# Nanobody variants against a bacterial HIT domain-containing protein

The starting design was a 125-residue nanobody set against a bacterial HIT domain-containing protein, bound mainly through CDR1 and CDR3. All structures and binding outcomes here were computed, and none was measured.

Target sequence: MAQGESAVTDPACKACRGTWPRADHFVADLGLSKVYLHDDQFFPGWTVVVLQRHAAELFQLAPTERFQLIEEVNRVAKTLSEIFQAKKINYELLGNQLPHIHWHLIPRLADDPAPLEPVWRVPHEPVRLSGTPLREQIDRLALALQQVR

Starting nanobody: EVQLVESGGGLVQPGGSLRLSCAASGFIFSGFLIAWFRQAPGKEREGVSGIRWSDGTTYYADSVKGRFTISSDNAKNTVYLQMNSLRPEDTAVYYCARRYPIPGKALDVSVKSYWGKGTLVTVSS

Predicted starting complex, target first:
């Protein structure tokens, strides 16, 4: 956590308040960011990397922060690619509804039903993990993150 | 590498039972639907049964309901198909498939899937 660099929070921001992402989907703290499984796992391995301090745009970060953040994003993406044997990782930094910097990292697999579409355009029934399946996916991702430099 | 390995096929008399296994390596099942399909000689491949790993929801073709049971063992990353009261028309190569859980298409052969190599089940007297 970058608390020693004059932590910035916004009380109106649900990421800052800790009400999003779901606490029980937490995977790891990487230093500048925290890693969570996305709520809907229809695209398996969909992961959210959330900057710990509040900032809305990459250009508002110091160069050293941007470098470290992208390295943390890269570490998660590489881990996901290996675990899921992904053909591609989608890296999406959007923020229209929640400006607090967060990356969606989305494995796109060989048997993806719509590989040429962004996931946001693919109609589907959400896949919610709970209990043992959720714990197993979190634990495997957390362990694998420890092994990827 | 992603691998699906079927086992448990063989020769059995009508009325008998077999248990097929589908073991996965190189990937996590969670978030996927795992399904069994079968293909008899000269026929098109057809869906038999499926299980959604995330919540255990099961699917069965009408022709096998009450006779076949699909189950999973999370610790072994394995799906089983218990086939009871086998009939000659159940004779086929049985394939395990991993696929996305598209609504209404759990047993639809047209859904893009990762396929195993299959295991032969022969039901004859």
């Amino acid at each position: 956590m970058a608390q020693g660099e004059s932590a910035v929070t916004d009380p109106a921001c649900k990421a800052c308040r800790g009400t999003w992402p779901r606490a029980d989907h937490f995977v790891a703290d990487l230093g500048l960011s925290k890693v969570y499984l996305h709520d809907d796992q229809f695209f398996p391995g969909w992961t959210v990397v959330v900057l710990q301090r509040h900032a809305a745009e990459l250009f508002q970060l110091a160069p050293t922060e941007r470098f470290q953040l992208i390295e943390e994003v890269n570490r998660v993406a590489k881990t996901l690619s290996e675990i899921f044997q992904a053909k591609k990782i989608n890296y999406e930094l959007l923020g229209n509804q929640l400006p607090h910097i967060h990356w969606h990292l989305i494995p796109r697999l060989a048997d993806d039903p719509a590989p040429l579409e962004p996931v946001w355009r693919v109609p589907h029934e959400p896949v919610r993990l709970s209990g043992t399946p959720l714990r197993e996916q979190i634990d495997r991702l957390a362990l694998a993150l420890q092994q990827v430099r | 590498e992603v691998q699906l390995v079927e086992s448990g096929g063989g020769l059995v008399q009508p009325g008998g039972s077999l248990r097929l296994s589908c073991a996965a390596s190189g990937f996590i099942f969670s978030g996927f639907l795992i399904a069994w399909f079968r293909q008899a000689p000269g026929k098109e491949r057809e869906g038999v049964s499926g299980i959604r790993w995330s919540d255990g929801t099961t699917y069965y073709a009408d022709s096998v309901k009450g006779r076949f049971t699909i189950s999973s063992d999370n610790a072994k990353n394995t799906v089983y198909l218990q086939m009871n009261s086998l009939r000659p028309e159940d004779t086929a190569v049985y394939y395990c498939a991993r696929r996305y859980p598209i609504p209404g298409k759990a047993l639809d052969v047209s859904v893009k899937s990762y396929w195993g190599k299959g295991t032969l089940v022969t039901v004859s007297s």

Numbering is sequential along each chain, not by an antibody scheme. In CDR3, Y100 lay among target loop residues F42, F43, P44, D111, D112 and P113, while R98 formed a salt bridge with target D111. In CDR1, I28 rested on the target's helical I83, F84 and R140, and S30 hydrogen-bonded to target Q137.

All swaps were in the nanobody. Each mutant was built from, and compared with, the best design so far, called the reference.

## 1. F32D+S54G

F32 lay against target P44 and L109, and S54 in CDR2 grazed target V127, R128, L129 and P133. The modelled interaction got much weaker, and no reliable pose emerged. A charged aspartate probably suited that nonpolar patch poorly, although the glycine may have contributed.

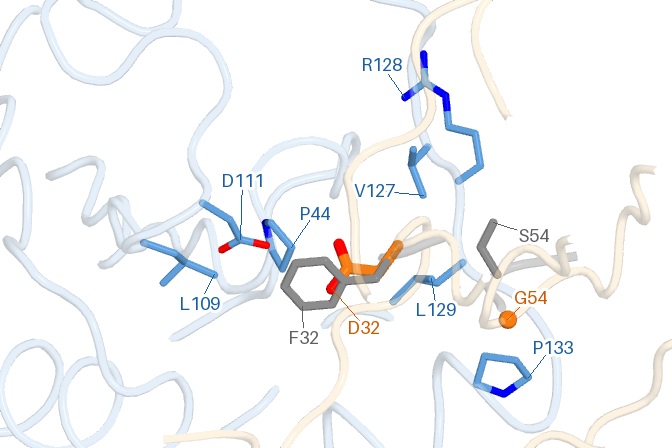
F32D+S54G overlaid on the reference pose near target P44, L109 and L129, with old side chains gray, new ones orange and target residues blue, as in all close-ups. Only one of the repeated predictions is pictured each time, with dashes for its possible hydrogen bonds; the text counts only contacts that most of the models share.

## 2. F27E+S113M+Y114K

F27 lightly touched target I83 and R140, while S113 and Y114 skirted target D111. The calculation strongly disfavored this mutant and could not place it confidently. Such slight contacts do not explain the result; exchanging two aromatics for charges may have unsettled the nanobody's loops.

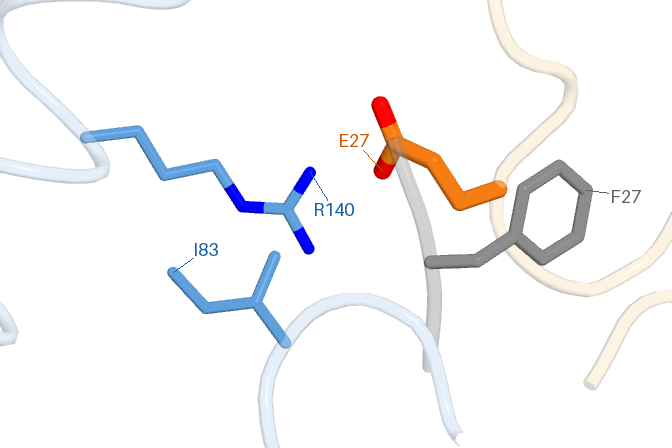
F27E beside target I83 and R140.

## 3. S30R+G31F+K112R

S30 contacted target L129 and Q137, and G31 brushed target Q41, V127 and L129. K112 leaned on target D111 and hydrogen-bonded to the target's D112 backbone. The swaps were predicted to weaken binding, with the pose uncertain. Two bulky side chains may have crowded CDR1.

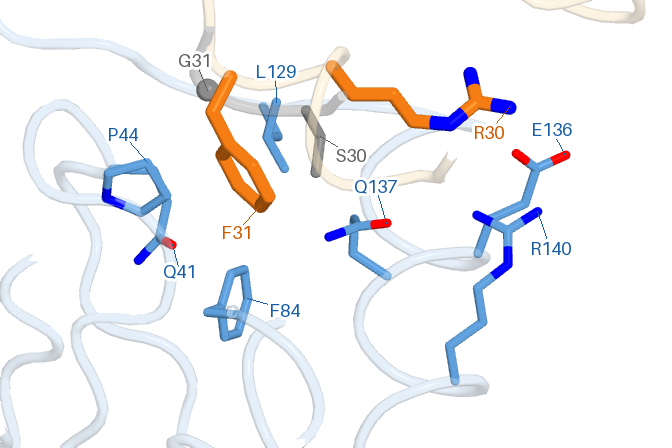
G31F and S30R near target Q41, L129 and Q137.

## 4. S54Y

S54 only skimmed target V127, R128, L129 and P133. The mutant was predicted to bind better and became the reference. Y54 settled against target V127 and L129, though framework V2 lost contact with target Q85. The ring probably covered nonpolar surface that serine could scarcely reach.

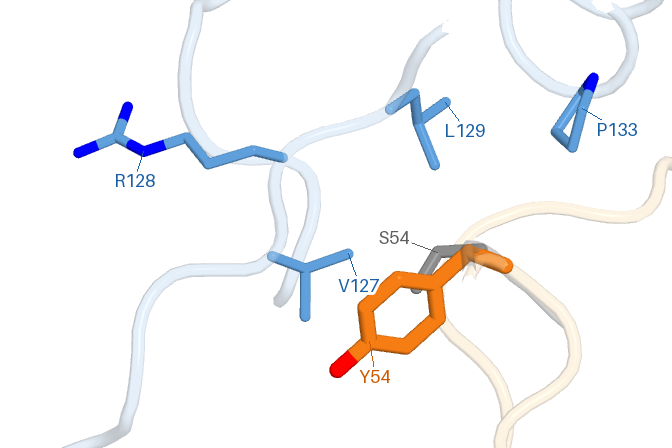
S54Y beside target V127, R128, L129 and P133.

## 5. G31S+F32L

G31 made glancing contact with target V127 and L129, and F32 sat on target P44 and L109. The modelled interaction got stronger, so both swaps were carried forward. S31 met target Q41 and hydrogen-bonded to its backbone, while L32 retained only target P44. The nanobody's E1 also gained a backbone hydrogen bond to target Q85. The small hydroxyl plausibly helped anchor CDR1, but neither swap was tested alone.

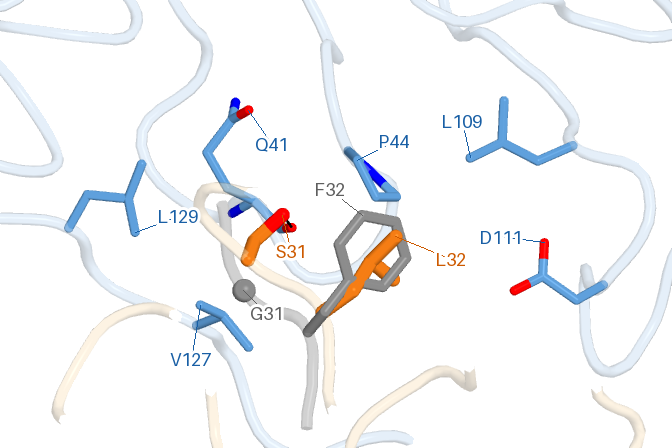
G31S and F32L near target Q41, P44 and L109.

## 6. K112P

K112 rested against target D111. Predicted binding was essentially unchanged, and the reference was retained. The proline only grazed target D111, D112 and P113, and the contacts of E1 with target Q85 and Y114 with target D111 disappeared. The lysine's charge was apparently dispensable despite its acidic neighbors.

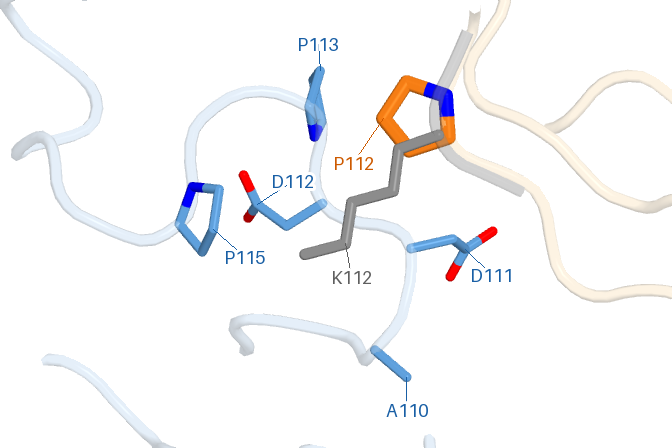
K112P beside target D111, D112 and P113.

## 7. R98E+K112Y+S113T

All three positions faced target D111: R98 through its salt bridge, K112 through packing and S113 only marginally. The mutant was predicted to bind far worse and had no dependable pose. Charge reversal beside the aspartate was the likeliest cause, though it was not isolated.

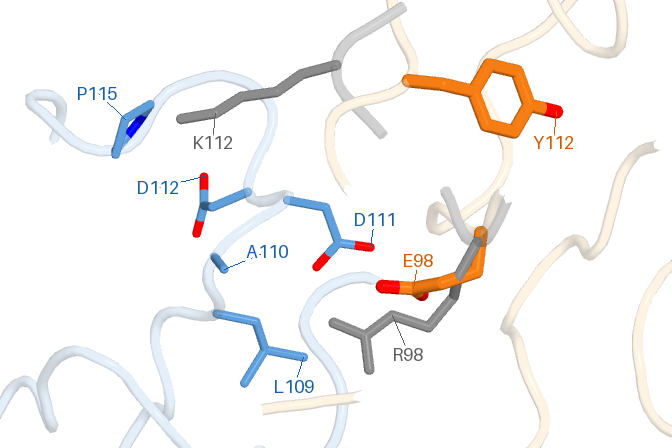
K112Y and R98E overlaid on the reference pose near target D111 and D112.

## 8. S30N+R99Y+S113Y

S30 hydrogen-bonded to target Q137, while R99 and S113 lay at the fringe of target D111. Together the swaps were predicted to weaken binding sharply, leaving the placement unresolved. Asparagine may have disturbed the hydrogen bond, or the tyrosines may have distorted CDR3.

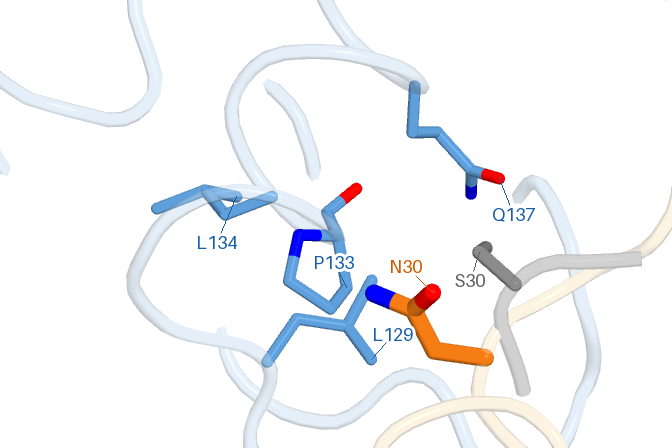
S30N overlaid on the reference pose near target L129, P133 and Q137.

## 9. S31T+P101T+S113N

S31 hydrogen-bonded to the target's Q41 backbone, P101 lay on target F42, and S113 brushed target D111. This combination was heavily disfavored by the calculation, which found no trustworthy pose. Removing the proline may have loosened CDR3, and threonine's extra methyl may have crowded position 31.

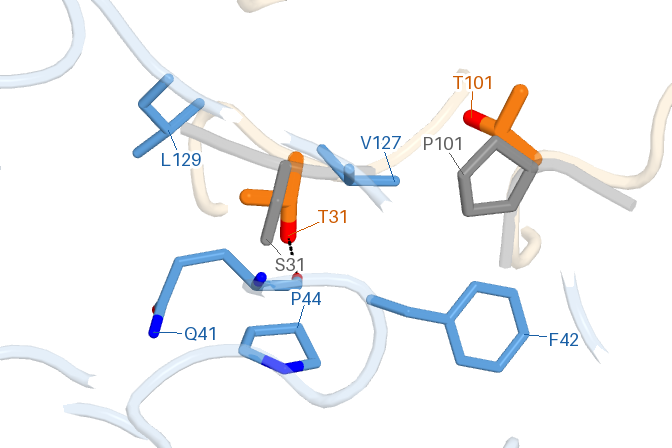
S31T and P101T near target Q41, F42 and P44.

## 10. F27I+P103V+Y114M

F27 grazed target I83 and F84, P103 contacted target E125, and Y114 lay against target A110 and D111. The calculation favored the mutant, which became the reference. I27 had no persistent target contact, V103 still met target E125, and M114 kept target D111. The E1 hydrogen bond to target Q85 was lost. These contacts do not explain the gain, and no single swap can be credited.

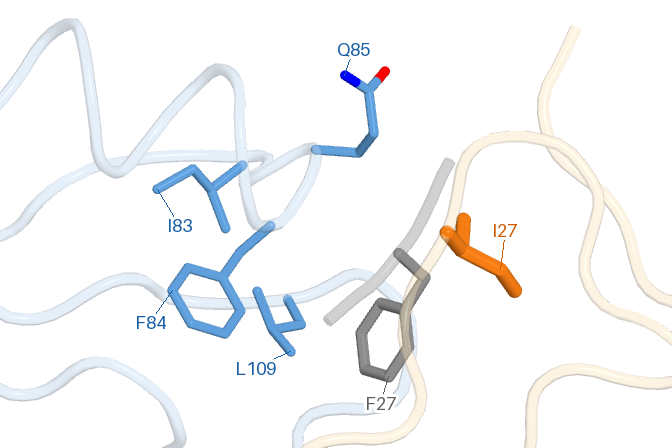
F27I near target I83, F84 and Q85.

## 11. Y100N+I102V

Y100 nestled among target F42, F43, P44, D111, D112 and P113, and I102 leaned on target F42. The modelled interaction got weaker. N100 hydrogen-bonded to the target's F42 backbone but touched only target F42 and P113. V102 scarcely reached target F42, while I28 picked up target I83. The new hydrogen bond probably could not repay the packing lost with two smaller side chains.

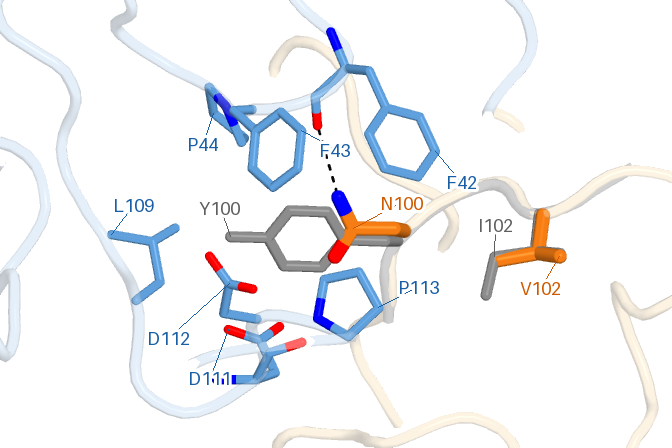
Y100N and I102V among target F42, F43, P44 and P113.

## 12. R98Y

R98 was paired with target D111 in a salt bridge. The swap was predicted to weaken binding greatly. Y98 made only faint contact with the aspartate, and new contacts from the nanobody's F29 to target P44 and L109 did not compensate. This lone swap pointed to the charge pair as an anchor, consistent with the earlier mutant containing R98E.

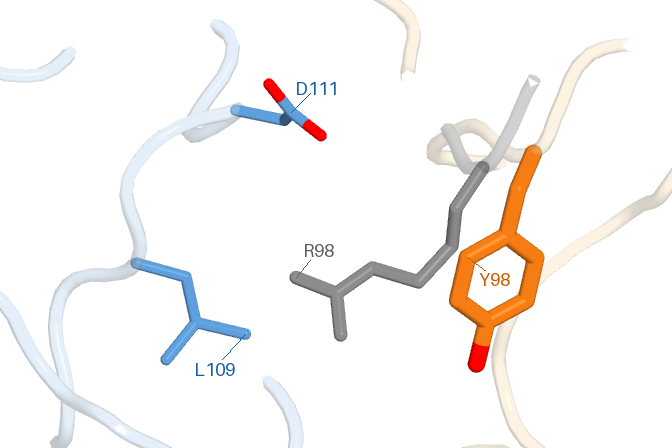
R98Y beside target L109 and D111.

## 13. I28Y+R99N+I102Y

I28 sat on target F84 and R140, R99 skimmed target D111, and I102 contacted target F42. The mutant was predicted to bind much worse. Y28 only grazed target R140, and N99 had no lasting target contact, although Y102 reached target F42 and P113. Lost nonpolar packing on target F84 was a plausible cause, as was losing a positive charge near target D111.

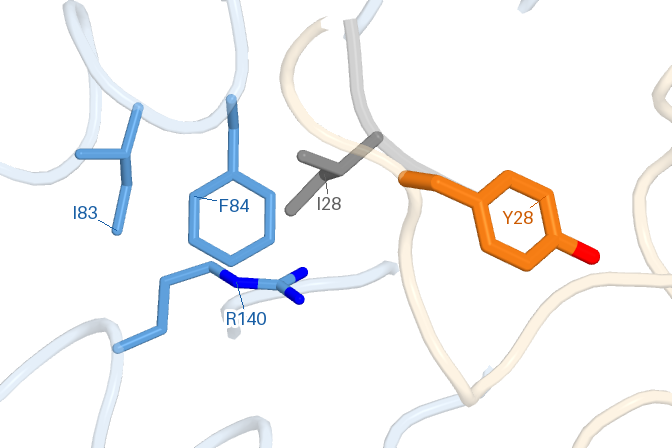
I28Y near target I83, F84 and R140.

## 14. P101T+V103I

P101 rested on target F42, and V103 on target E125. The modelled interaction became far weaker, and no convincing pose was found. Both mutants containing P101T fared this way, suggesting that the proline shapes CDR3, although it was never changed alone.

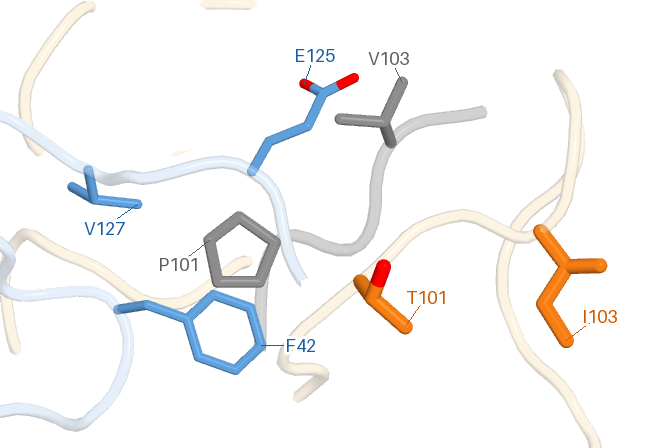
P101T and V103I near target F42, E125 and V127.

## 15. L32F+R98S+V103A

L32 touched target P44, R98 held the salt bridge to target D111, and V103 met target E125. The calculation strongly disfavored these swaps. F32 kept the contact with target P44, but S98 and A103 hardly reached their partners. As in the other mutants at position 98, the missing salt bridge was the likely main cause.

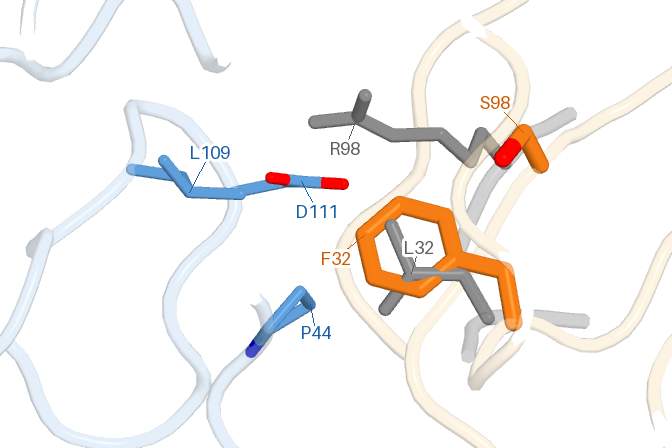
L32F and R98S near target P44, L109 and D111.

## The final design and what the target favors

The best design was mutant 10, carrying F27I+G31S+F32L+S54Y+P103V+Y114M. It was predicted to bind far better than the start, with a confidently modelled interface.

Final nanobody: EVQLVESGGGLVQPGGSLRLSCAASGIIFSSLLIAWFRQAPGKEREGVSGIRWYDGTTYYADSVKGRFTISSDNAKNTVYLQMNSLRPEDTAVYYCARRYPIVGKALDVSVKSMWGKGTLVTVSS

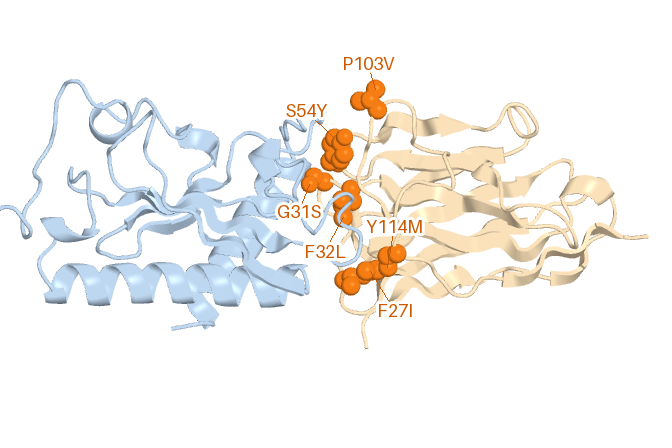
The final complex, with the target pale blue, the nanobody pale orange and side chains that differ from the start as orange spheres.

The clearest evidence came from single swaps. The predictions favored arginine at nanobody position 98, paired with target D111, and a large aromatic at 54, covering target V127 and L129. Position 112 tolerated proline in place of lysine.

Combined swaps gave less certain guidance. In CDR3, the predictions favored Y100 spanning the target's F42–P44 and D111–P113 loops, with nonpolar P101 and I102 on target F42. In CDR1, they favored aliphatic I28 on target F84 and R140, small hydroxyl side chains at 30 and 31 for target Q137 and the Q41 backbone, and a nonpolar residue at 32 on target P44.

The calculations argued against removing the charge at 98, shrinking Y100 and I102, replacing P101, or adding bulky residues at 30 and 31 or acidic ones at 27 and 32. Every mutant that altered R99 or S113 was also strongly disfavored, though always alongside other swaps.